# A helical minibinder for a Mariprofundus chemotaxis protein

The target was a chemotaxis protein, or possibly one domain of it, from an unclassified Mariprofundus.

Target sequence: MLQVVIAGSEVLIRSSEIREVVRPLPLTKVPMGPDHILGLANIHGQIVSVIDAGKVSSLPSINSSDNNSSRARFLVLRHPVMHVGLRVDEVKRLRKVDNQMLNRKKNGDDAVYVVEIDGFTFDVLDTSKLFH

Its site was a largely hydrophobic surface of strands and loops, including the C-terminus. The binder had 67 residues in three helices.

Starting design: MDEELLRAAFEEFVRNLHAVFDRLGFPVSPEDLREEAEKHPPARELVEEIAEQQEDQRDRERRRRLR

Structure prediction before any mutation:
């Protein structure tokens, strides 16, 4: 799983949901759309809609006065019908996660998972839940 | 520039962006999005860039077959 920073929170995203990680590219302004869309980028011959991960996630945002970080990255997602990417504040590292590290925070239809590593607890962000 | 490639790239652009808007809950018809994109120079320039990349790829494949 990939450890990332979104809106000041450290979370894990399954590597299977990510096609690639790239440094920020120049963004083309959208002709219209919600504020969540930061812009469009040409990534390997595809027009990818880049979305602010902090604005589409349920994570609390304590302070948005954080400048554009030199640590920011675009996560190009694996999505069956659309080319979309997330801007995250930082990509920290790839984490090996075994089944015994994975725990269910909530039972039910919308299960929420957490991972414990070295006494730290990380929420698992399911990128499919960011879209309707 | 091959006009067919340009038109195809623009249609794919509209389809993909509309899919993103729909999944984010931004209600717009594909026709309205197309009209706005046609009037938006930065989007046209991006689509032209994509179409040029596709044309270059076709030219390389065409040359490889002629060998």
């Amino acid at each position: 799983m990939l450890q990332v920073v979104i809106a000041g929170s450290e979370v894990l995203i399954r590597s299977s949901e990510i096609r690639e990680v790239v440094r920020p590219l120049p963004l083309t302004k959208v002709p219209m759309g919600p504020d969540h869309i930061l812009g469009l980028a040409n990534i390997h011959g595809q027009i990818v809609s880049v979305i602010d991960a902090g604005k589409v996630s349920s994570l609390p945002s304590i302070n948005s006065s954080d400048n554009n970080s030199s640590r920011a990255r675009f996560l190009v997602l694996r999505h069956p019908v659309m080319h979309v990417g997330l801007r995250v504040d930082e990509v920290k590292r790839l984490r090996k996660v075994d089944n015994q590290m994975l725990n269910r925070k909530k039972n039910g239809d919308d299960a929420v998972y957490v991972v414990e590593i070295d006494g730290f607890t990380f929420d698992v962000l399911d990128t499919s839940k960011l879209f309707h | 520039m091959d006009e067919e490639l340009l038109r195809a790239a623009f249609e794919e652009f509209v389809r993909n962006l509309h899919a993103v808007f729909d999944r984010l809950g931004f209600p717009v018809s594909p026709e309205d999005l197309r009209e706005e994109a046609e009037k938006h120079p930065p989007a046209r320039e991006l689509v032209e860039e994509i179409a040029e990349q596709q044309e270059d790829q076709r030219d390389r494949e065409r040359r490889r077959r002629l060998r």

All structures and outcomes here were computed, and none was checked by experiment. Each design was made from the running best, initially the starting design, and compared with it.

## The strand surface and the Pro34 loop

Relative to the starting design, p.Phe13Met with p.Ile50Val made the predicted interaction stronger. In binder helix 1, Met13 covered the target's Leu40 and Ile47 as phenylalanine had. In helix 3, the smaller Val50 kept target Asn42 and Ile47 but left Gly45, whose backbone gained a hydrogen bond from binder Gln53. This patch seemed to accept less bulky hydrophobic residues. Both mutations were carried forward.

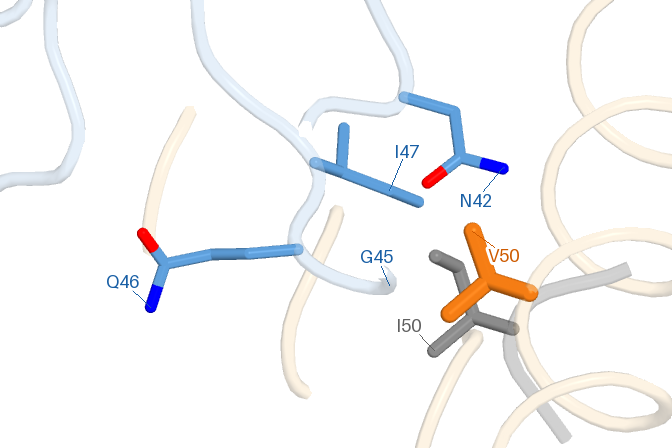
The p.Ile50Val site, with the old side chain gray, the new one orange, and target Asn42, Gly45, Gln46 and Ile47 blue. The close-ups each come from a single predicted structure, whose polar contacts are dashed; the text goes by what most predictions agree on, which may be fewer bonds.

After p.Phe26Arg and p.His40Thr, both in binder loops, the binder was predicted to hold on far more loosely than the running best. Phe26 had lain against target Gly33 and Pro34, whereas arginine reached only Pro34. His40 had hydrogen-bonded to the target's Lys29 backbone and touched Val30 and Pro31, but the shorter threonine merely grazed Pro31. Both changes plausibly loosened the grip on this target loop.

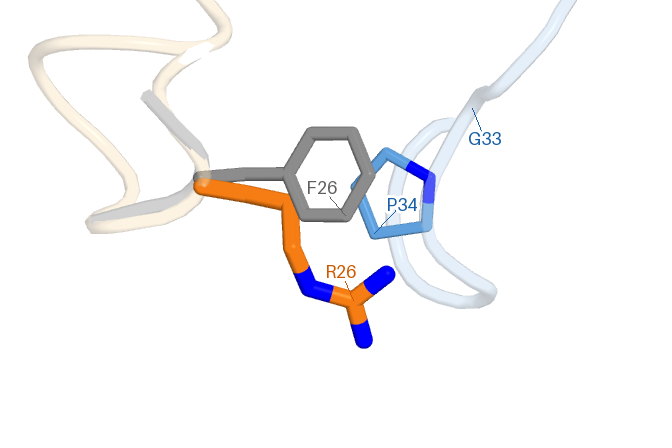
The p.Phe26Arg site beside target Gly33 and Pro34.

The computed binding outcome for p.Leu24Glu, p.Glu49Tyr and p.Gln53Ala was a large loss. No reliable bound arrangement emerged. Leu24 in helix 1 had rested on target Ile37 and Phe131, an unwelcoming place for a charge, while Glu49 and Gln53 in helix 3 had hydrogen-bonded to target Asn42. Any of these changes could have been responsible.

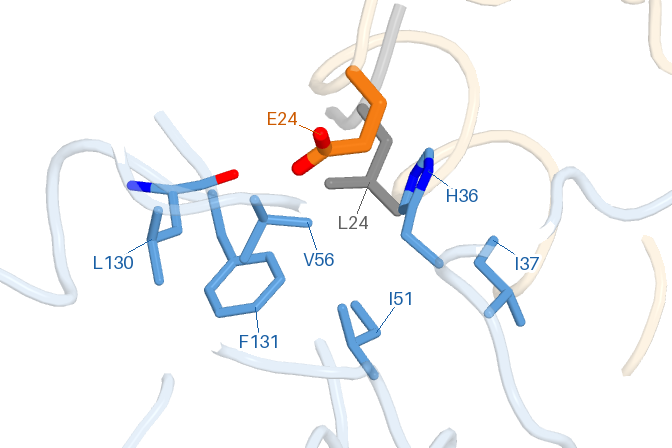
The p.Leu24Glu site among target His36, Ile37, Ile51, Val56, Leu130 and Phe131.

Together, p.Asn16Met, p.Phe26Val and p.Glu36Leu probably left the binder binding far less tightly, again with no dependable placement. Asn16 in helix 1 had hydrogen-bonded to the target's His83 backbone, a role methionine could hardly fill. Valine offered less surface than Phe26 to target Gly33 and Pro34, and Glu36 in helix 2 had touched target Met32.

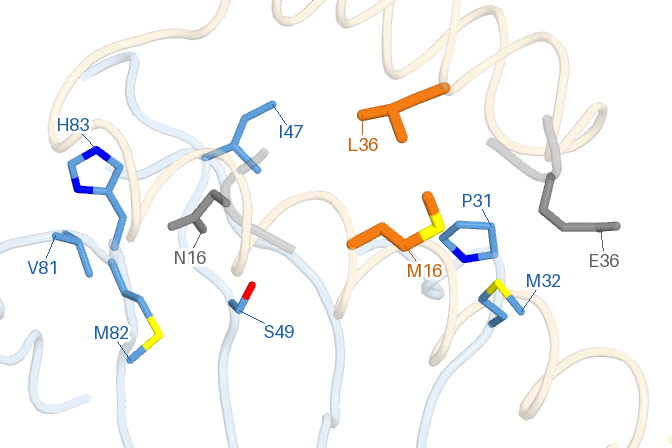
The p.Asn16Met and p.Glu36Leu sites, laid onto the earlier design's pose, with target Pro31, Met32, Ile47, Ser49 and His83.

The p.Met13Glu, p.Phe21Leu and p.Leu33Ile variant was a weaker predicted binder than the running best. Glu13 still met target Leu40 and Ile47, but brought a carboxylate to these nonpolar residues, a plausible cost. Leu21 in helix 1 kept target Pro34 and Ile37 while giving up Met32 and Gly33. Ile33 in helix 2 stayed on target Met32.

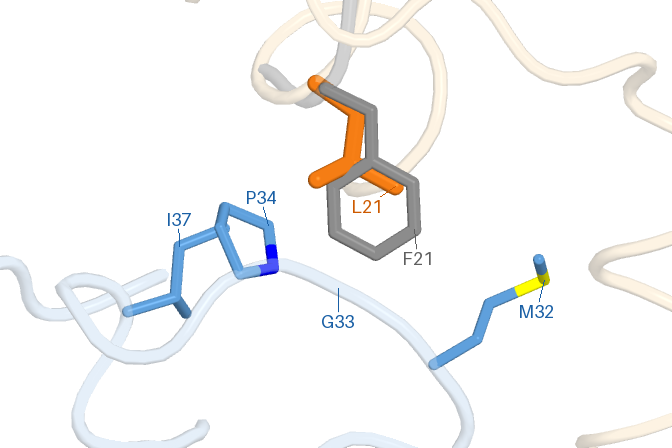
The p.Phe21Leu site with target Met32, Gly33, Pro34 and Ile37.

With p.Glu12Ile and p.Leu46Phe, the modelled binder held the target less firmly. In helix 1, Ile12 lost glutamate's hydrogen bond to target His83 and only brushed Ile47. In helix 3, Phe46 added target Ala41 and Asn42 to leucine's partners, Thr28, Leu40 and Ile47. Binder Arg15, Leu17 and Val20 each lost a contact, so the larger ring may have displaced helix 1.

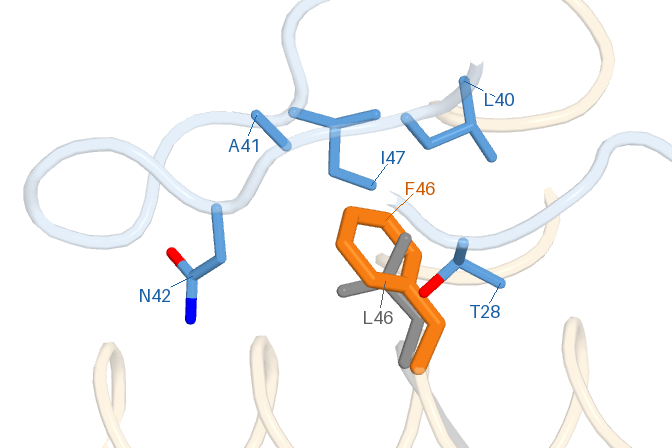
The p.Leu46Phe site with target Thr28, Leu40, Ala41, Asn42 and Ile47.

Relative to the running best, p.Phe26Leu with p.Leu46Met made the predicted interaction much weaker. Leu26 kept target Pro34 but not Gly33, and Met46 traded target Thr28 and Ile47 for Ala41 and Asn42. Binder Leu17 and Val20 again lost contacts, suggesting that shape mattered at position 46 as well as hydrophobicity, although neither mutation was tested alone.

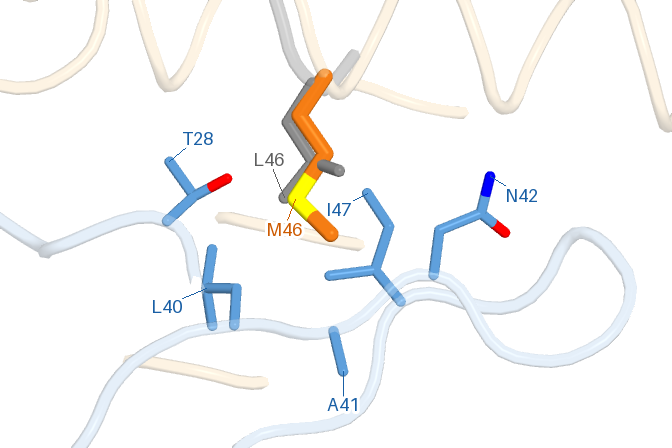
The p.Leu46Met site with target Thr28, Leu40, Ala41, Asn42 and Ile47.

## The target's C-terminus and the Asn42 region

After p.Arg23Ala and p.Phe26Gly, the binder was expected to hold on more loosely than the running best. Ala23 in helix 1 preserved arginine's packing on target Met82 and Phe131, along with the backbone-to-backbone hydrogen bond to His132. Gly26 made no lasting contact where phenylalanine had covered target Gly33 and Pro34, making it the likelier cause.

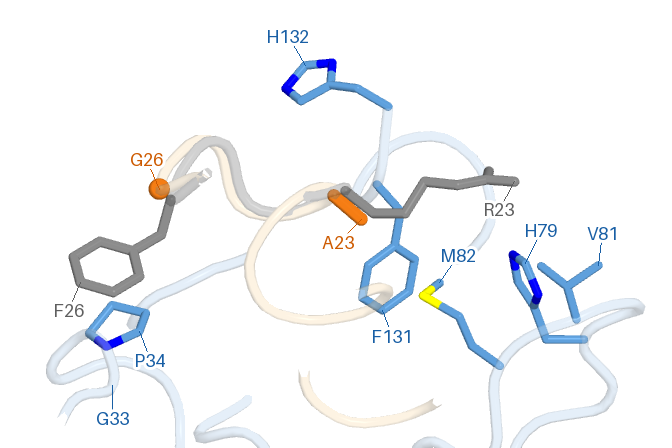
The p.Arg23Ala and p.Phe26Gly sites with target Gly33, Pro34, Met82, Phe131 and His132.

The computed binding outcome for p.Arg23Ala, p.Gln53Thr and p.Arg67Gln was a gain over the running best. Ala23 again kept arginine's contacts. Thr53 retained the hydrogen bond to target Asn42 and packed against Gly45 instead of bonding to its backbone. Binder Gln54 took over that bond, and Gln57 reached the target's His44 backbone. The shorter threonine may have let helix 3 settle closer, while the terminal residue 67 had no stable contact before or after. All three mutations were kept.

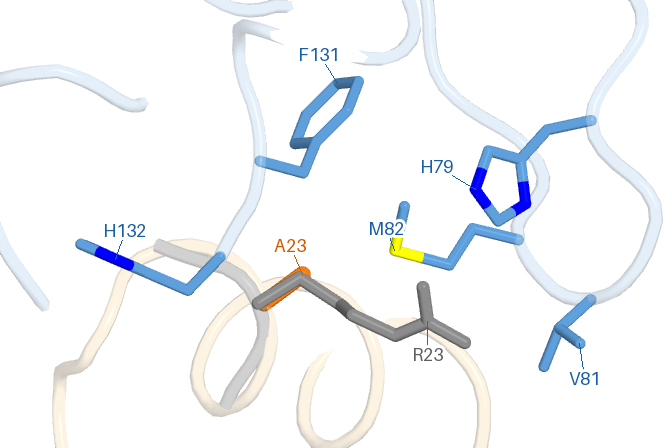
The p.Arg23Ala site with target His79, Val81, Met82, Phe131 and His132.

Combining p.Asn16Ser, p.Val28Phe and p.Pro42His probably left the binder binding much less tightly. Asn16 had hydrogen-bonded to target Ser49 and the backbones of Ile47 and His83. Serine kept only the Ile47 bond, apparently too short to span these strands. Binder loop residue 28 remained on target Met32, and residue 42 in helix 3 still only skimmed Thr28.

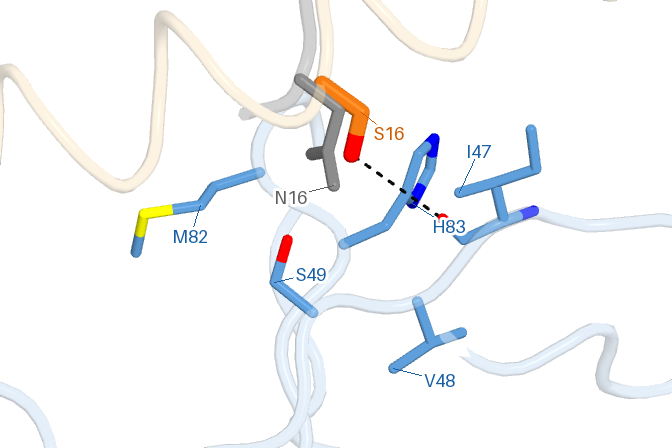
The p.Asn16Ser site with target Ile47, Val48, Ser49, Met82 and His83.

## The hydrophobic face of helix 1 and its surroundings

The p.Met13Leu and p.Phe21Leu variant was a stronger predicted binder than the running best. Leu13 kept target Leu40 and Ile47. Leu21 retained only target Ile37, leaving Met32, Gly33 and Pro34, while binder Leu46 gained target Asn42. The contacts did not readily explain the gain, though leucine suits both helices and nonpolar surfaces. Leu21's presence here cast further suspicion on Glu13 in the earlier design. Both leucines were carried forward.

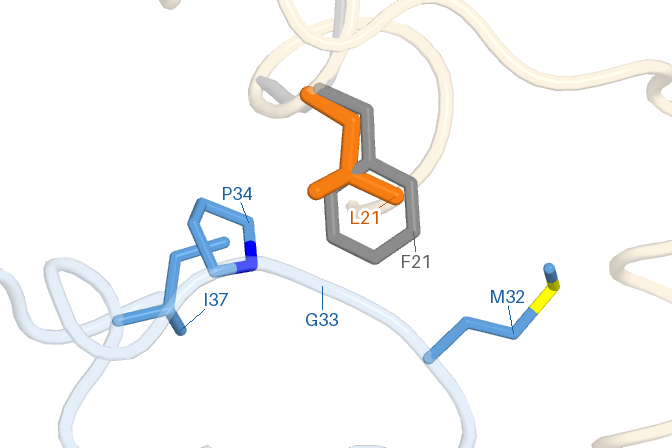
The p.Phe21Leu site with target Met32, Gly33, Pro34 and Ile37.

With p.Leu33Ile, p.Ala43Ser and p.Gln54Glu, the modelled binder held the target far less firmly and found no trustworthy position. Leu33 had touched target Met32, and Ala43 in helix 3 had grazed Thr28. Gln54, in the same helix, had hydrogen-bonded to the target's Gly45 backbone. Glutamate lacks glutamine's hydrogen-bond donor, which offered a possible explanation.

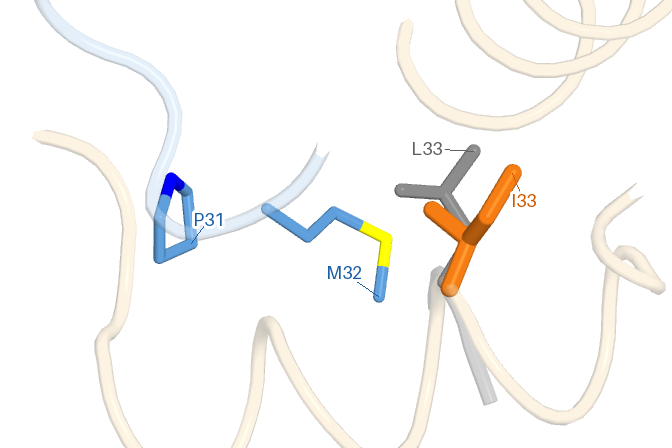
The p.Leu33Ile site beside target Pro31 and Met32.

Relative to the running best, p.Glu12Gly, p.Arg15Lys and p.Leu17Val, all in helix 1, made the predicted interaction far weaker. Gly12 lost a faint contact with target His83, and Lys15 did not reproduce arginine's hydrogen bond to the Val81 backbone. The shorter Val17 left target Val30 and Pro31 for Leu40. Glycine and valine may also have destabilized the helix.

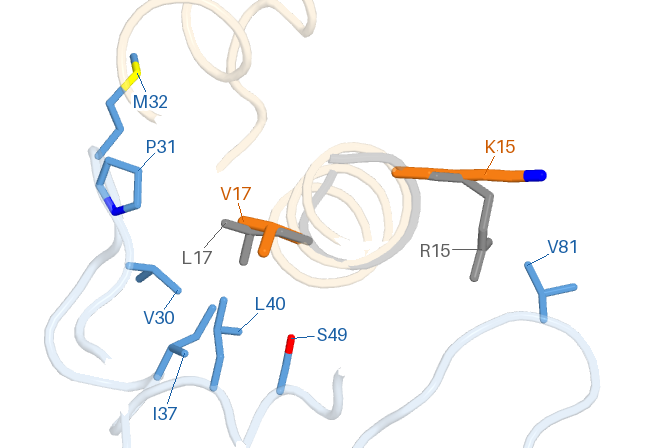
The p.Leu17Val and p.Arg15Lys sites with target Val30, Pro31, Leu40 and Val81.

After p.Ala43Val and p.Gln54Ala, the binder was predicted to hold on more loosely than the running best. Val43 reached target Pro31 where alanine had skimmed Thr28, but binder His40 lost target Lys29 and Val30, perhaps through crowding. Ala54 gave up both the hydrogen bond and the packing that glutamine had made with target Gly45.

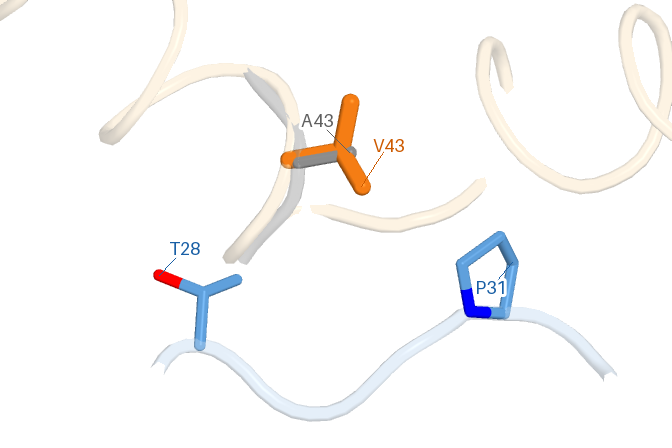
The p.Ala43Val site with target Thr28 and Pro31.

The computed binding outcome for p.Ala19Phe with p.Glu49Thr was a loss. Phe19 in helix 1 added target His79 to alanine's Met82 contact, but binder Arg15 and Asn16 lost their bonds to the Val81 and Ile47 backbones. Thr49 scarcely reached target Asn42, glutamate's hydrogen-bond partner. The extra packing apparently did not repay the lost polar contacts.

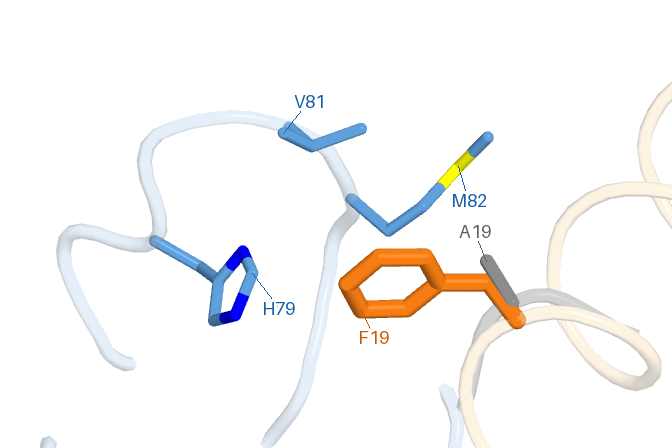
The p.Ala19Phe site with target His79, Val81 and Met82.

## The Pro34 loop and the edges of the site

Together, p.Phe26Ser and p.Leu33Ile probably left the binder binding about as tightly as the running best. Ser26 kept target Pro34 but not Gly33, and Ile33 stayed on Met32. A ring at position 26 was therefore not essential here, so losing it could not simply explain the earlier losses. Ile33 also looked tolerable. Neither mutation was kept.

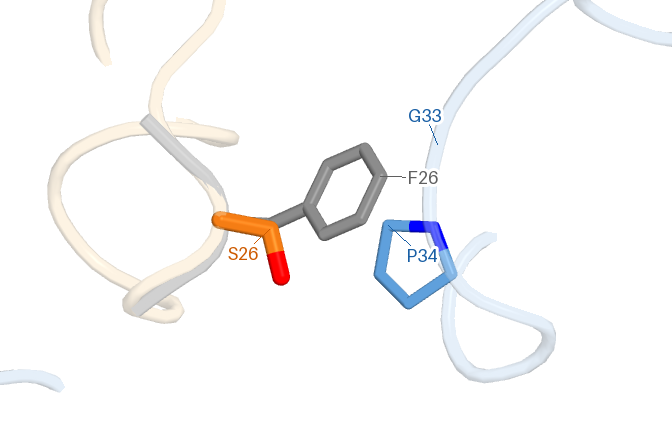
The p.Phe26Ser site beside target Gly33 and Pro34.

The p.Leu13Gln and p.Gln54Phe variant was a much weaker predicted binder than the running best. Gln13 still touched target Leu40 and Ile47, but with a polar amide. Phe54 abandoned target Gly45, and binder Thr53 and Gln57 lost their hydrogen bonds to Asn42 and His44. Both mutations echoed earlier losses, which had involved a polar residue 13 or replacement of Gln54.

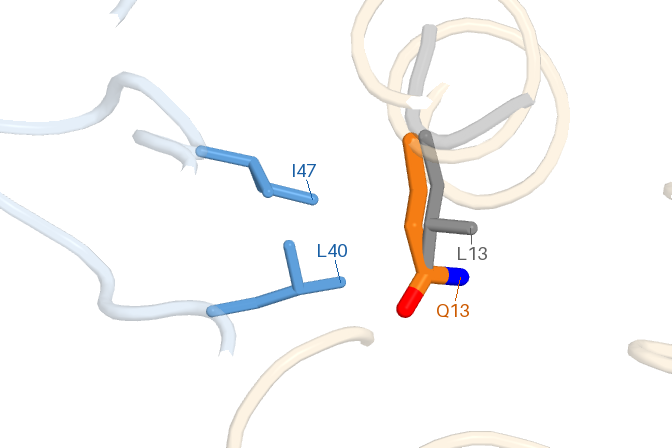
The p.Leu13Gln site with target Leu40 and Ile47.

With p.Ala23Val and p.Phe26Gln, the modelled binder held the target much less firmly. Val23 still packed on target Met82 and Phe131 but lost the backbone bond to His132, which both alanine and arginine had made. Valine's branching close to the backbone may have interfered. Gln26 touched only target Pro34, as the tolerated serine had, pointing tentatively toward Val23.

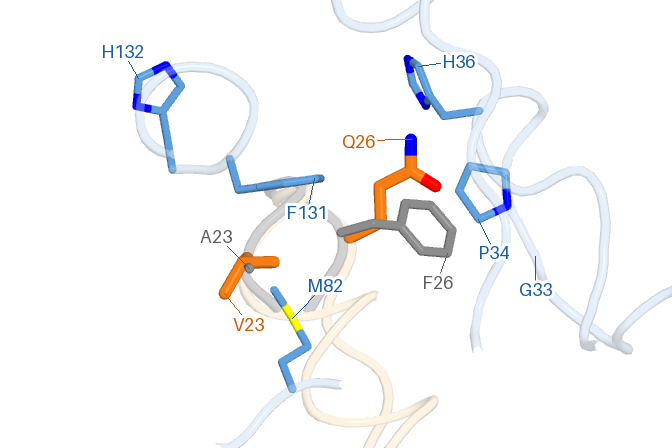
The p.Ala23Val and p.Phe26Gln sites with target Gly33, Pro34, Met82, Phe131 and His132.

Relative to the running best, p.Glu12Leu, p.Ala23Arg and p.Val50His made the predicted interaction far weaker. Leu12 lost glutamate's light touch on target His83, while Arg23 kept alanine's contacts and added a bond to the His132 backbone. His50 stayed on target Ile47 and hydrogen-bonded to the Gly45 backbone, but left Asn42, as did binder Leu46 and Glu49's hydrogen bond. Since arginine had been accommodated before, the bulky, polar His50 was a likelier cause.

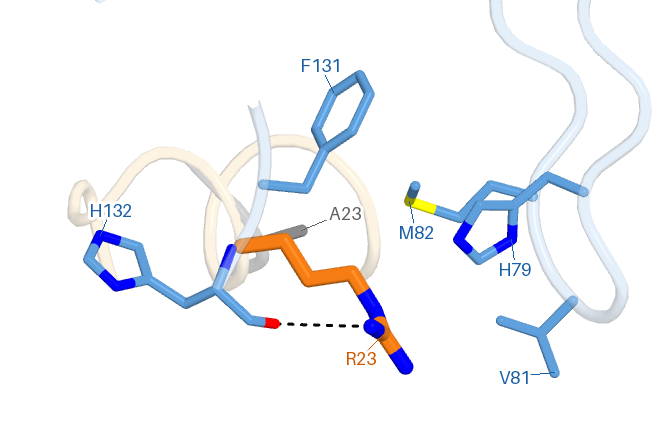
The p.Ala23Arg site with target His79, Val81, Met82, Phe131 and His132.

## The interface as a whole

The best design overall carried p.Phe13Leu, p.Phe21Leu, p.Arg23Ala, p.Ile50Val, p.Gln53Thr and p.Arg67Gln. It was predicted to bind far more strongly than the starting design, with a confidently modelled interface.

Final design: MDEELLRAAFEELVRNLHAVLDALGFPVSPEDLREEAEKHPPARELVEEVAETQEDQRDRERRRRLQ

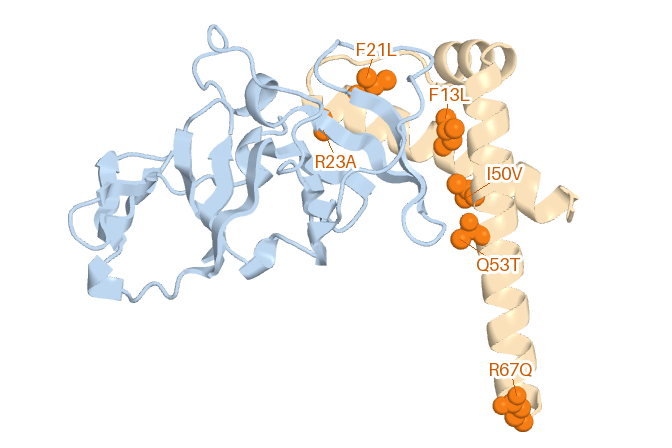
The final complex, with the target pale blue, the binder pale orange, and side chains that differ from the start as orange spheres.

Because mutations always came in groups, preferences at single positions remained inferences. The predictions favored medium-sized aliphatic side chains on the target's hydrophobic surface: binder Leu13, Leu46 and Val50 around Leu40 and Ile47, Leu17 on Val30 and Pro31, and Leu21 and Leu24 on Ile37. Small binder residues, Ala19, Val20 and Ala23, suited target Met82.

Around this core, they favored polar side chains able to reach the target's backbone: Arg15 to Val81, Asn16 to Ile47 and His83, His40 to Lys29, and Gln54 to Gly45. Binder Glu49 and Thr53 supplied hydrogen bonds to target Asn42. At binder position 26, phenylalanine was retained and serine appeared acceptable, although designs with other replacements fared worse.

The predictions argued against polar or charged residues at binder positions 13 and 24, added bulk at 19, 43, 46 and 50, valine at 23, and shortening or replacing the hydrogen-bonding side chains at 15, 16, 40, 49 and 54. They tended to favor preserving this polar network over adding hydrophobic contact.